The target is a putative bacterial pterin-4-alpha-carbinolamine dehydratase. Its binding site comprises a strand running from D57 to S61, a helix face running from F35 to E50, and loops carrying H54, H55, W62 and H72.

Target sequence: MDLLPDNEIESRLADADGWKREGDAIVKTFKNDDFVGSVRFVDALVEPAEDMGHHPDLELSWDEVTVSITNHAAGGLTEADFELAKRIDQLAARS

The starting design, a 74-residue minibinder: DEELELVEEEESRDSKGGEFEYEMYRRGDQLFVDIYLIDKNGDPARIKIEFNATEENRELLRRLVERLKEKVLR

Backbone model:
Amino acid sequence: MDLLPDNEIESRLADADGWKREGDAIVKTFKNDDFVGSVRFVDALVEPAEDMGHHPDLELSWDEVTVSITNHAAGGLTEADFELAKRIDQLAARS
Amino acid sequence: DEELELVEEEESRDSKGGEFEYEMYRRGDQLFVDIYLIDKNGDPARIKIEFNATEENRELLRRLVERLKEKVLR
Repeated sequence: MDLLPDNEIESRLADADGWKREGDAIVKTFKNDDFVGSVRFVDALVEPAEDMGHHPDLELSWDEVTVSITNHAAGGLTEADFELAKRIDQLAARS
Repeated sequence: DEELELVEEEESRDSKGGEFEYEMYRRGDQLFVDIYLIDKNGDPARIKIEFNATEENRELLRRLVERLKEKVLR
């Protein structure tokens, strides 16, 4: 996977509702009903991450889950990061 | 005045390269969990969890951790 140039990152972020660039990662916070809901959301992320072989970094604080996606091996953002973000958005929309 | 106290930790590895590290800290009535994992393909992830230290929340976390270990260390 090749690192995306900044203009490609900006273009993809414009289509990735709620995702923001933070350094070498894209980040979005998902709000849930309570801690149970946050745990269920994290548990539901396992399948898409395994399907892609690409896992997000997660911060679960009470009723919020903050998802941070970067390609650790490449040292930045790649197309796979945005594909994972799209799958996570699709999963969140199904609840 | 309250300090983070380590209350639980675990490290697991499998023969295929999967790794799982887990530490739980307490400060008052809050728990902080720091999970570092590497799946069987070498892809790392960091998971941080903060929650109130109720028995329900501890059990819920315990079940999530077991599911994560199962997926990573197969």

Every structure and outcome here is computed, and no affinity has been measured. Each mutant is compared with the baseline, the best design up to that point. Swaps are always in the binder, and target residues are identified as such.

Binder L64, in the helix, rests against target V39, V42 and D43. Does L64Q hurt or help binding?

Prediction: It hurts badly. The mutant cannot be placed on the target with confidence, probably because a polar amide suits the valine patch poorly.

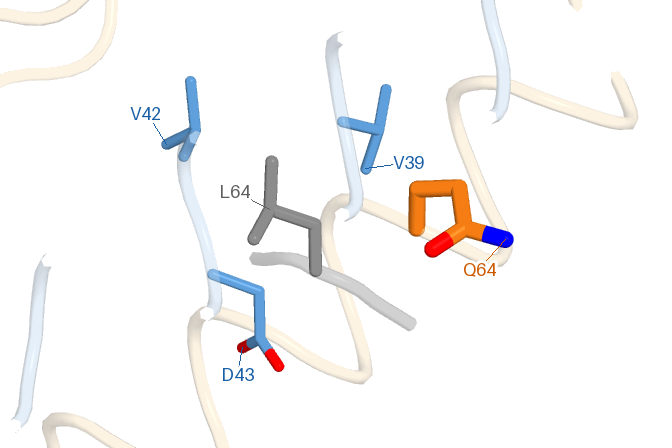
L64Q near target V39, V42 and D43, with the old side chain gray, the new one orange and target residues blue. Only one of the repeated predictions is pictured each time, with dashes for its possible hydrogen bonds; the discussion ignores those that don't recur across predictions.

Binder L61, also helical, has no lasting target contact. Does L61V weaken the interaction?

Prediction: No, it tightens. Valine reaches target F35, and this nonpolar contact seems to outweigh a lost backbone hydrogen bond to target W62. L61V enters the baseline.

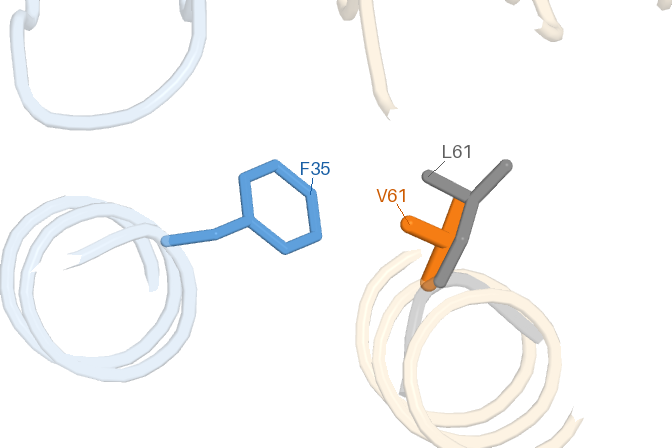
L61V beside target F35.

Binder D39 hydrogen-bonds to target H55, P44 touches target H72, R46 pairs with the target strand, and I49 meets target F35 and L60. Is the D39N/P44M/R46M/I49V mutant tighter or looser?

Prediction: Looser. Most contacts survive, but N39 only grazes target H55, and binder D43 loses its hydrogen bonds to that histidine. A weaker hold on this loop may be responsible.

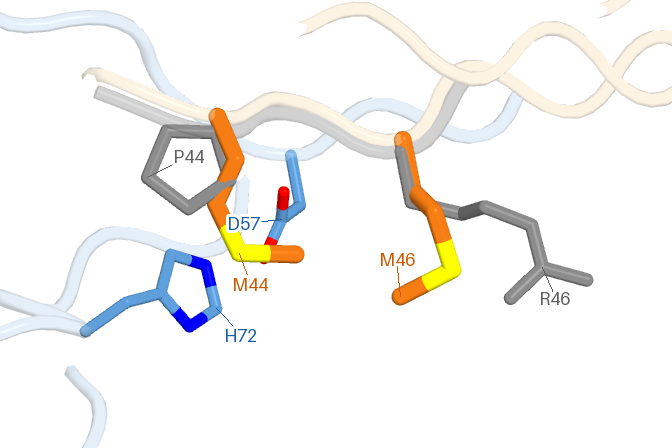
R46M and P44M with target D57 and H72.

Binder K48 and E50 pair with the target strand, K48 lying against target E59, while binder L60 touches target V36. What does K48E/E50K/L60M do to binding?

Prediction: It impairs binding. Backbone pairing holds and M60 adds target V39, but E48 puts a negative charge beside target E59, a plausible source of repulsion.

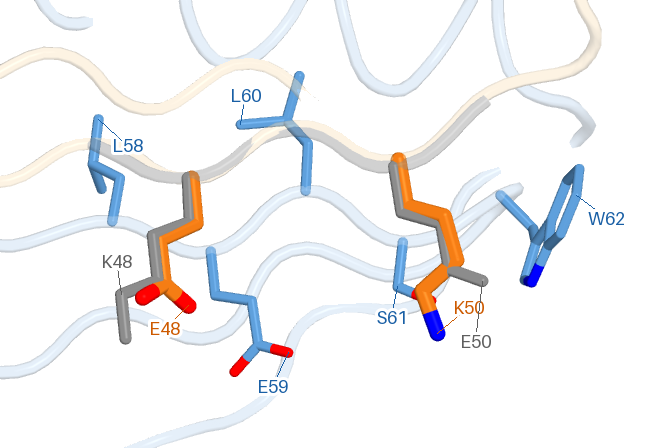
K48E and E50K along target L58 to W62.

Binder D39 and D43 hydrogen-bond to target H55, R46 pairs with the target strand, and F51 touches target F35. Should D39Y/D43R/R46Q/F51L be considered a downgrade?

Prediction: Yes, a large one. Y39 lies against target E50 and H55, while R43 bonds only to the target G53 backbone. Losing the histidine hydrogen bonds may matter, and binder N57 and V61 also leave target F35.

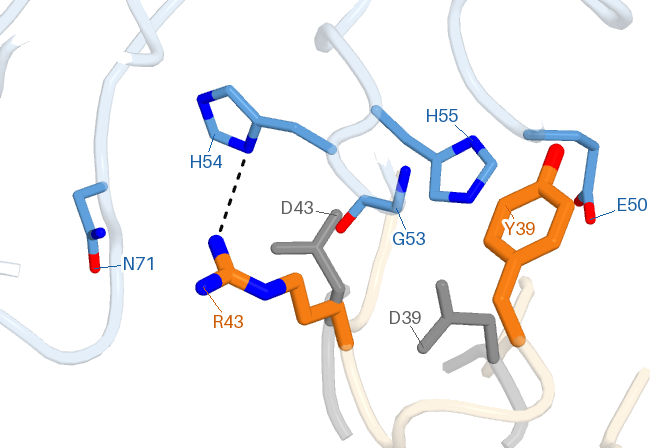
D43R and D39Y with target E50, G53, H54, H55 and N71.

Binder D43 bonds to target H54 and H55, P44 touches target H72, K48 pairs with the target strand, and F51 meets target F35. How does D43E/P44G/K48R/F51P affect the bound state?

Prediction: It is strongly destabilised, and no reliable arrangement emerges. All four swaps fall in the pairing strand, which proline or glycine could disturb, but none can be singled out.

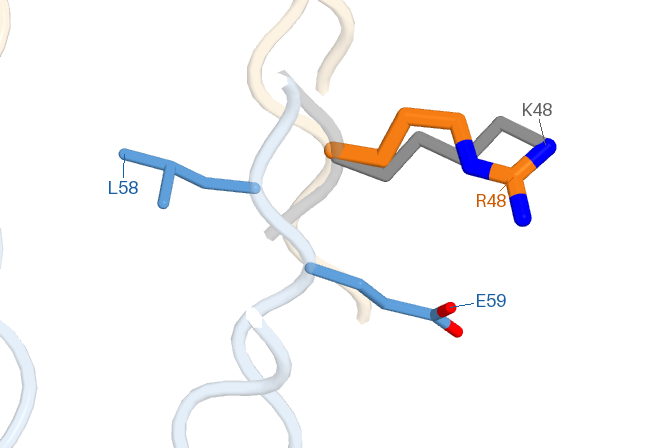
K48R beside target L58 and E59.

Binder R46 and K48 bond to the target strand, and L64 covers target V39, V42 and D43. Does R46M/K48E/L64I hurt or help?

Prediction: It hurts. E48 again sits near the like charge of target E59, I64 misses target V39, and binder D43 loses a bond to target H55. Any of these could contribute.

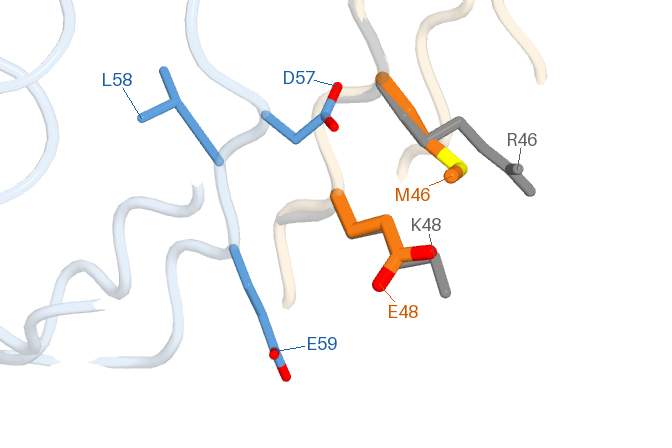
K48E and R46M with target D57, L58 and E59.

Binder F32 makes no steady contact, F51 touches target F35, and N52 brushes target W62. Does F32L/F51G/N52P weaken the interaction?

Prediction: No, it tightens. P52 nestles against target F35 and W62, and binder E50 regains its backbone bond to that tryptophan. Glycine may give proline room to fit. All three swaps are carried forward.

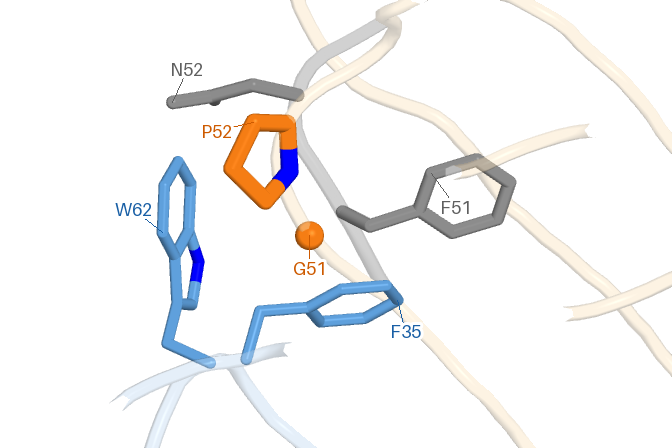
N52P and F51G with target F35 and W62.

Binder E50 makes backbone hydrogen bonds with target L60 and W62. Is the E50K mutant tighter or looser?

Prediction: Neither; it roughly matches the baseline, which stays. Both bonds survive the charge reversal, suggesting that this position works mainly through its backbone.

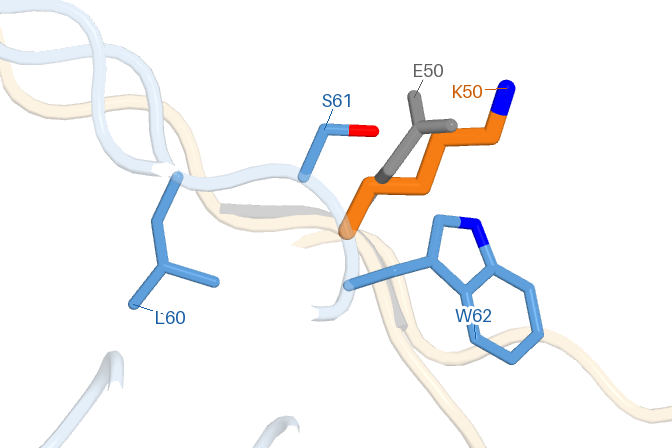
E50K beside target L60, S61 and W62.

Binder Q30 skims target W62, A45 touches target H55, and E50 pairs with the target strand. Binder K71 contacts target V46 and E50 and forms a salt bridge with target E47. What does Q30H/A45L/E50G/K71M do?

Prediction: It leaves binding about unchanged, and is not kept. H30 settles against target W62, and even G50 maintains the pairing. Gains may offset losses, which include the salt bridge.

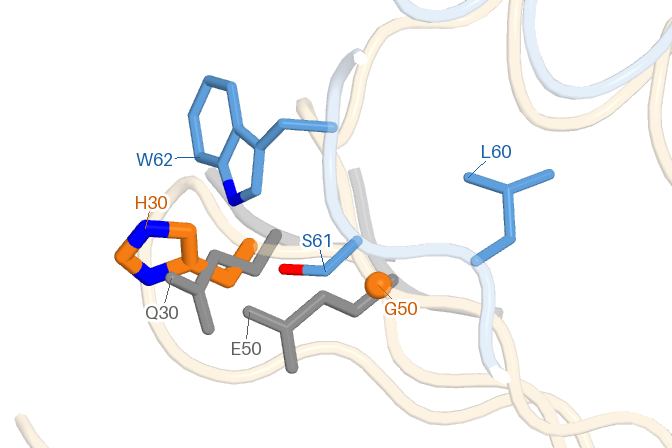
E50G and Q30H with target L60, S61 and W62.

Binder D39 and A45 touch target H55, G51 grazes target F35 and W62, and binder L60 covers target V36 and V39. Is D39S/A45S/G51N/L60N a downgrade?

Prediction: Yes, a severe one. S45 and N51 gain hydrogen bonds to the target backbone, but N60 hardly reaches the valines and binder P52 leaves target F35. The polar gains apparently cannot replace nonpolar packing.

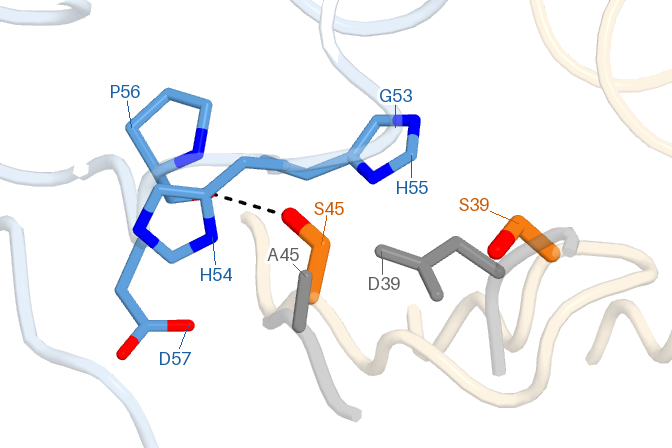
A45S and D39S along target G53 to D57.

Binder R46 bonds to target D57 and L58, G51 lies lightly against target F35 and W62, and P52 presses on both rings. How does R46K/G51F/P52K affect the bound state?

Prediction: It is greatly destabilised. K46 preserves the bonds, while F51 takes over target F35 and K52 touches only target W62. Dismantling the glycine-proline pair is the likelier cause.

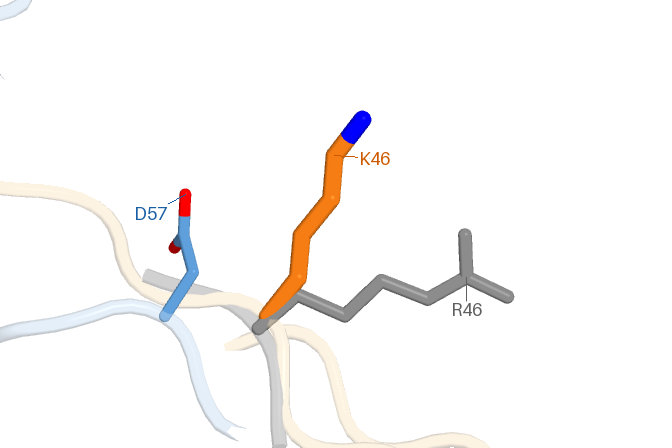
R46K beside target D57.

Binder L60 covers target V36 and V39, L68 touches target V46, and K71 meets target V46, E47 and E50. Does L60N/L68S/K71A hurt or help?

Prediction: It hurts. A71 retains only target E50, and N60 and S68 scarcely reach their valines. Small polar side chains probably cover this greasy helix face poorly.

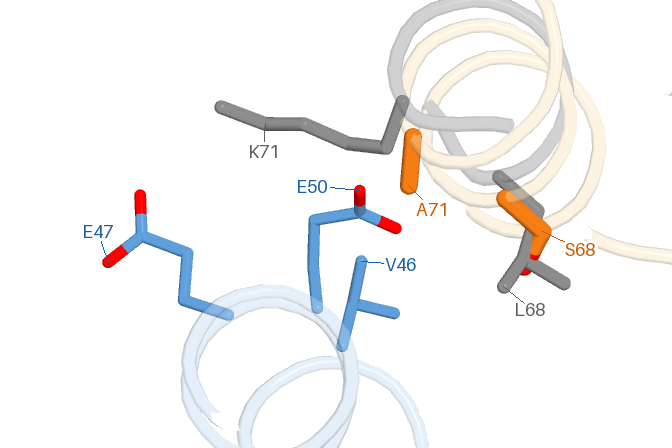
K71A and L68S with target V46, E47 and E50.

Binder K48 and E50 pair with the target strand, L64 covers target V39, V42 and D43, and V72 brushes target E50. Does K48M/E50R/L64A/V72F weaken the interaction?

Prediction: Yes, greatly. The pairing persists and F72 reaches target H55, but A64 keeps only a faint contact with target V39. Given the L64Q result, losing leucine is the leading suspect.

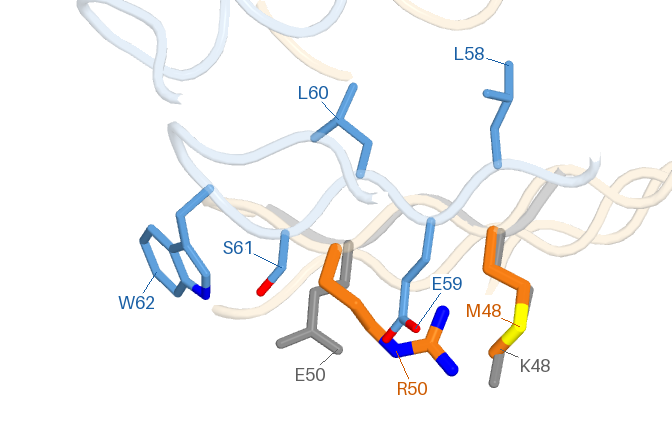
E50R and K48M along target L58 to W62.

Binder V7 has no steady contact, Q30 skims target W62, K71 meets target V46, E47 and E50, and V72 grazes target E50. Is V7I/Q30I/K71A/V72I tighter or looser?

Prediction: Tighter. I72 now rests against target H55, a possible source of the gain, while I7 and I30 add little contact. A71 gives up the salt bridge, which thus appears dispensable. All four swaps join the baseline.

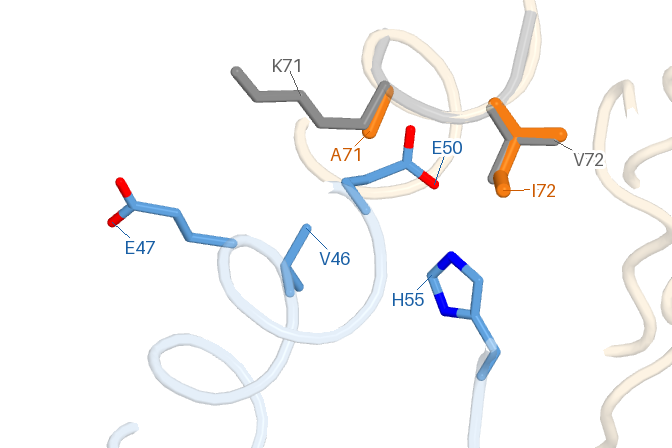
K71A and V72I with target V46, E47, E50 and H55.

Binder L37 touches target H55, E50 bonds to target L60, S61 and W62, and binder L60 covers target V36 and V39. What does L37Y/E50D/L60A do?

Prediction: Binding is essentially unchanged, so the baseline stands. Y37 and D50 add hydrogen bonds to target H55 and W62 respectively, perhaps offsetting losses elsewhere. A60 still touches target V39, so a small nonpolar residue seems tolerable in this combination.

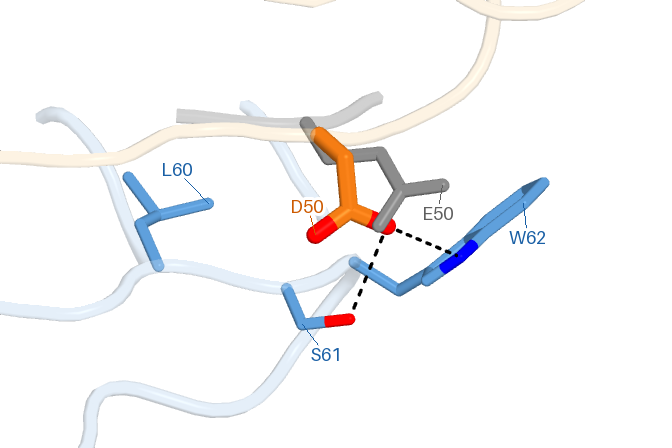
E50D beside target L60, S61 and W62.

Binder D14 and R58 make no steady contact, P44 touches target H72, and E50 bonds to target L60, S61 and W62. Is D14S/P44T/E50K/R58M a downgrade?

Prediction: No, an upgrade, and all four swaps are kept. T44 makes only light contacts, but binder D43 engages target H54 and H55 more fully. E50K alone was neutral earlier, and the contacts do not reveal which swap helps.

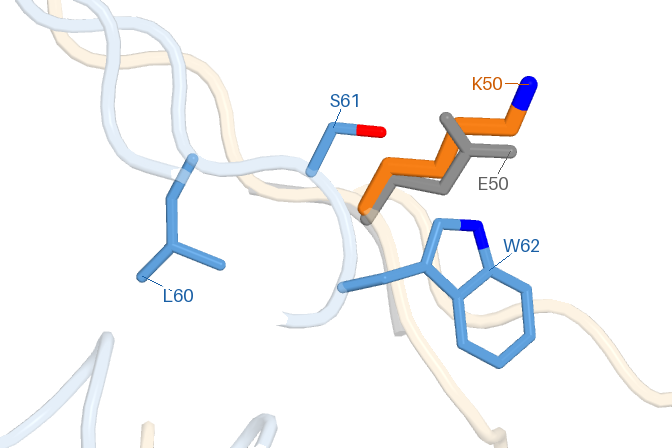
E50K with target L60, S61 and W62.

Binder G51 only grazes target F35 and W62. How does G51F affect the bound state?

Prediction: It is destabilised. F51 contacts target F35, but binder P52 loses that ring and binder L68 loses target V46. This single swap supports the idea that bulk here displaces better packing.

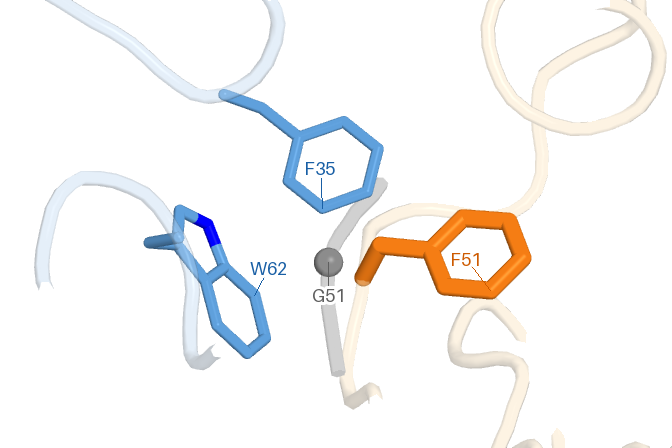
G51F beside target F35 and W62.

Binder I49 touches target F35 and L60, binder L60 covers target V36 and V39, and A71 and R74 lie by target E50. Does I49L/L60Y/A71R/R74K hurt or help?

Prediction: It hurts. Y60 gains a hydrogen bond to target R40 and R71 reaches target V46, but Y60 loses target V39, L49 loses target F35, and binder I72 leaves target H55. Poorer nonpolar fit probably outweighs the gains.

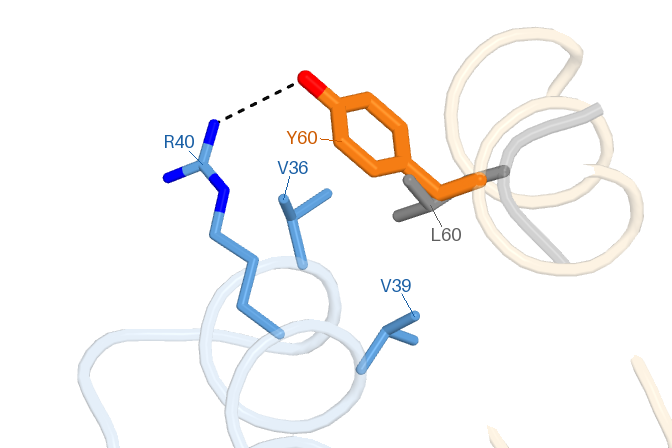
L60Y with target V36, V39 and R40.

The best design overall is the baseline established by D14S/P44T/E50K/R58M. It is predicted to bind far better than the start, with a confidently modelled interface.

Final sequence: DEELELIEEEESRSSKGGEFEYEMYRRGDILLVDIYLIDKNGDTARIKIKGPATEENMELVRRLVERLKEAILR

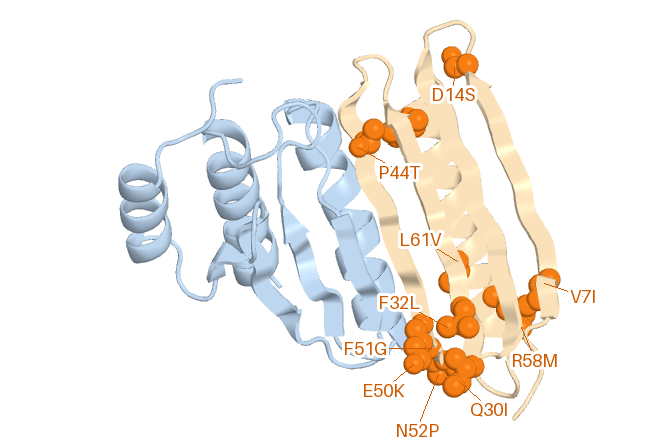
The final complex, with the target pale blue, the binder pale orange and side chains that differ from the start as orange spheres.

What does this target want from a binder? The predictions favor a strand whose positions 46, 48 and 50 pair by backbone hydrogen bonds with target L58, L60 and W62. Position 50 accepts varied side chains, whereas an acid at 48, beside target E59, appears only in poorer mutants. Binder I47 and I49 supply nonpolar packing along this strand, and G51 with P52 fits against target F35 and W62.

On the binder helix, the predictions favor L60, V61, L64 and L68 against target F35 and the valines at 36, 39, 42 and 46, with R67 forming a salt bridge to target D43. At the histidine loop, they favor binder D43 as a hydrogen-bond partner, with L37, D39, A45 and I72 around target H55.

The clearest swaps to avoid, each tested alone, are glutamine at 64 and phenylalanine at 51 beside P52. Polar residues at 60 and 68, and replacements for binder D39 or D43, also look unfavorable, though that evidence comes only from combined swaps.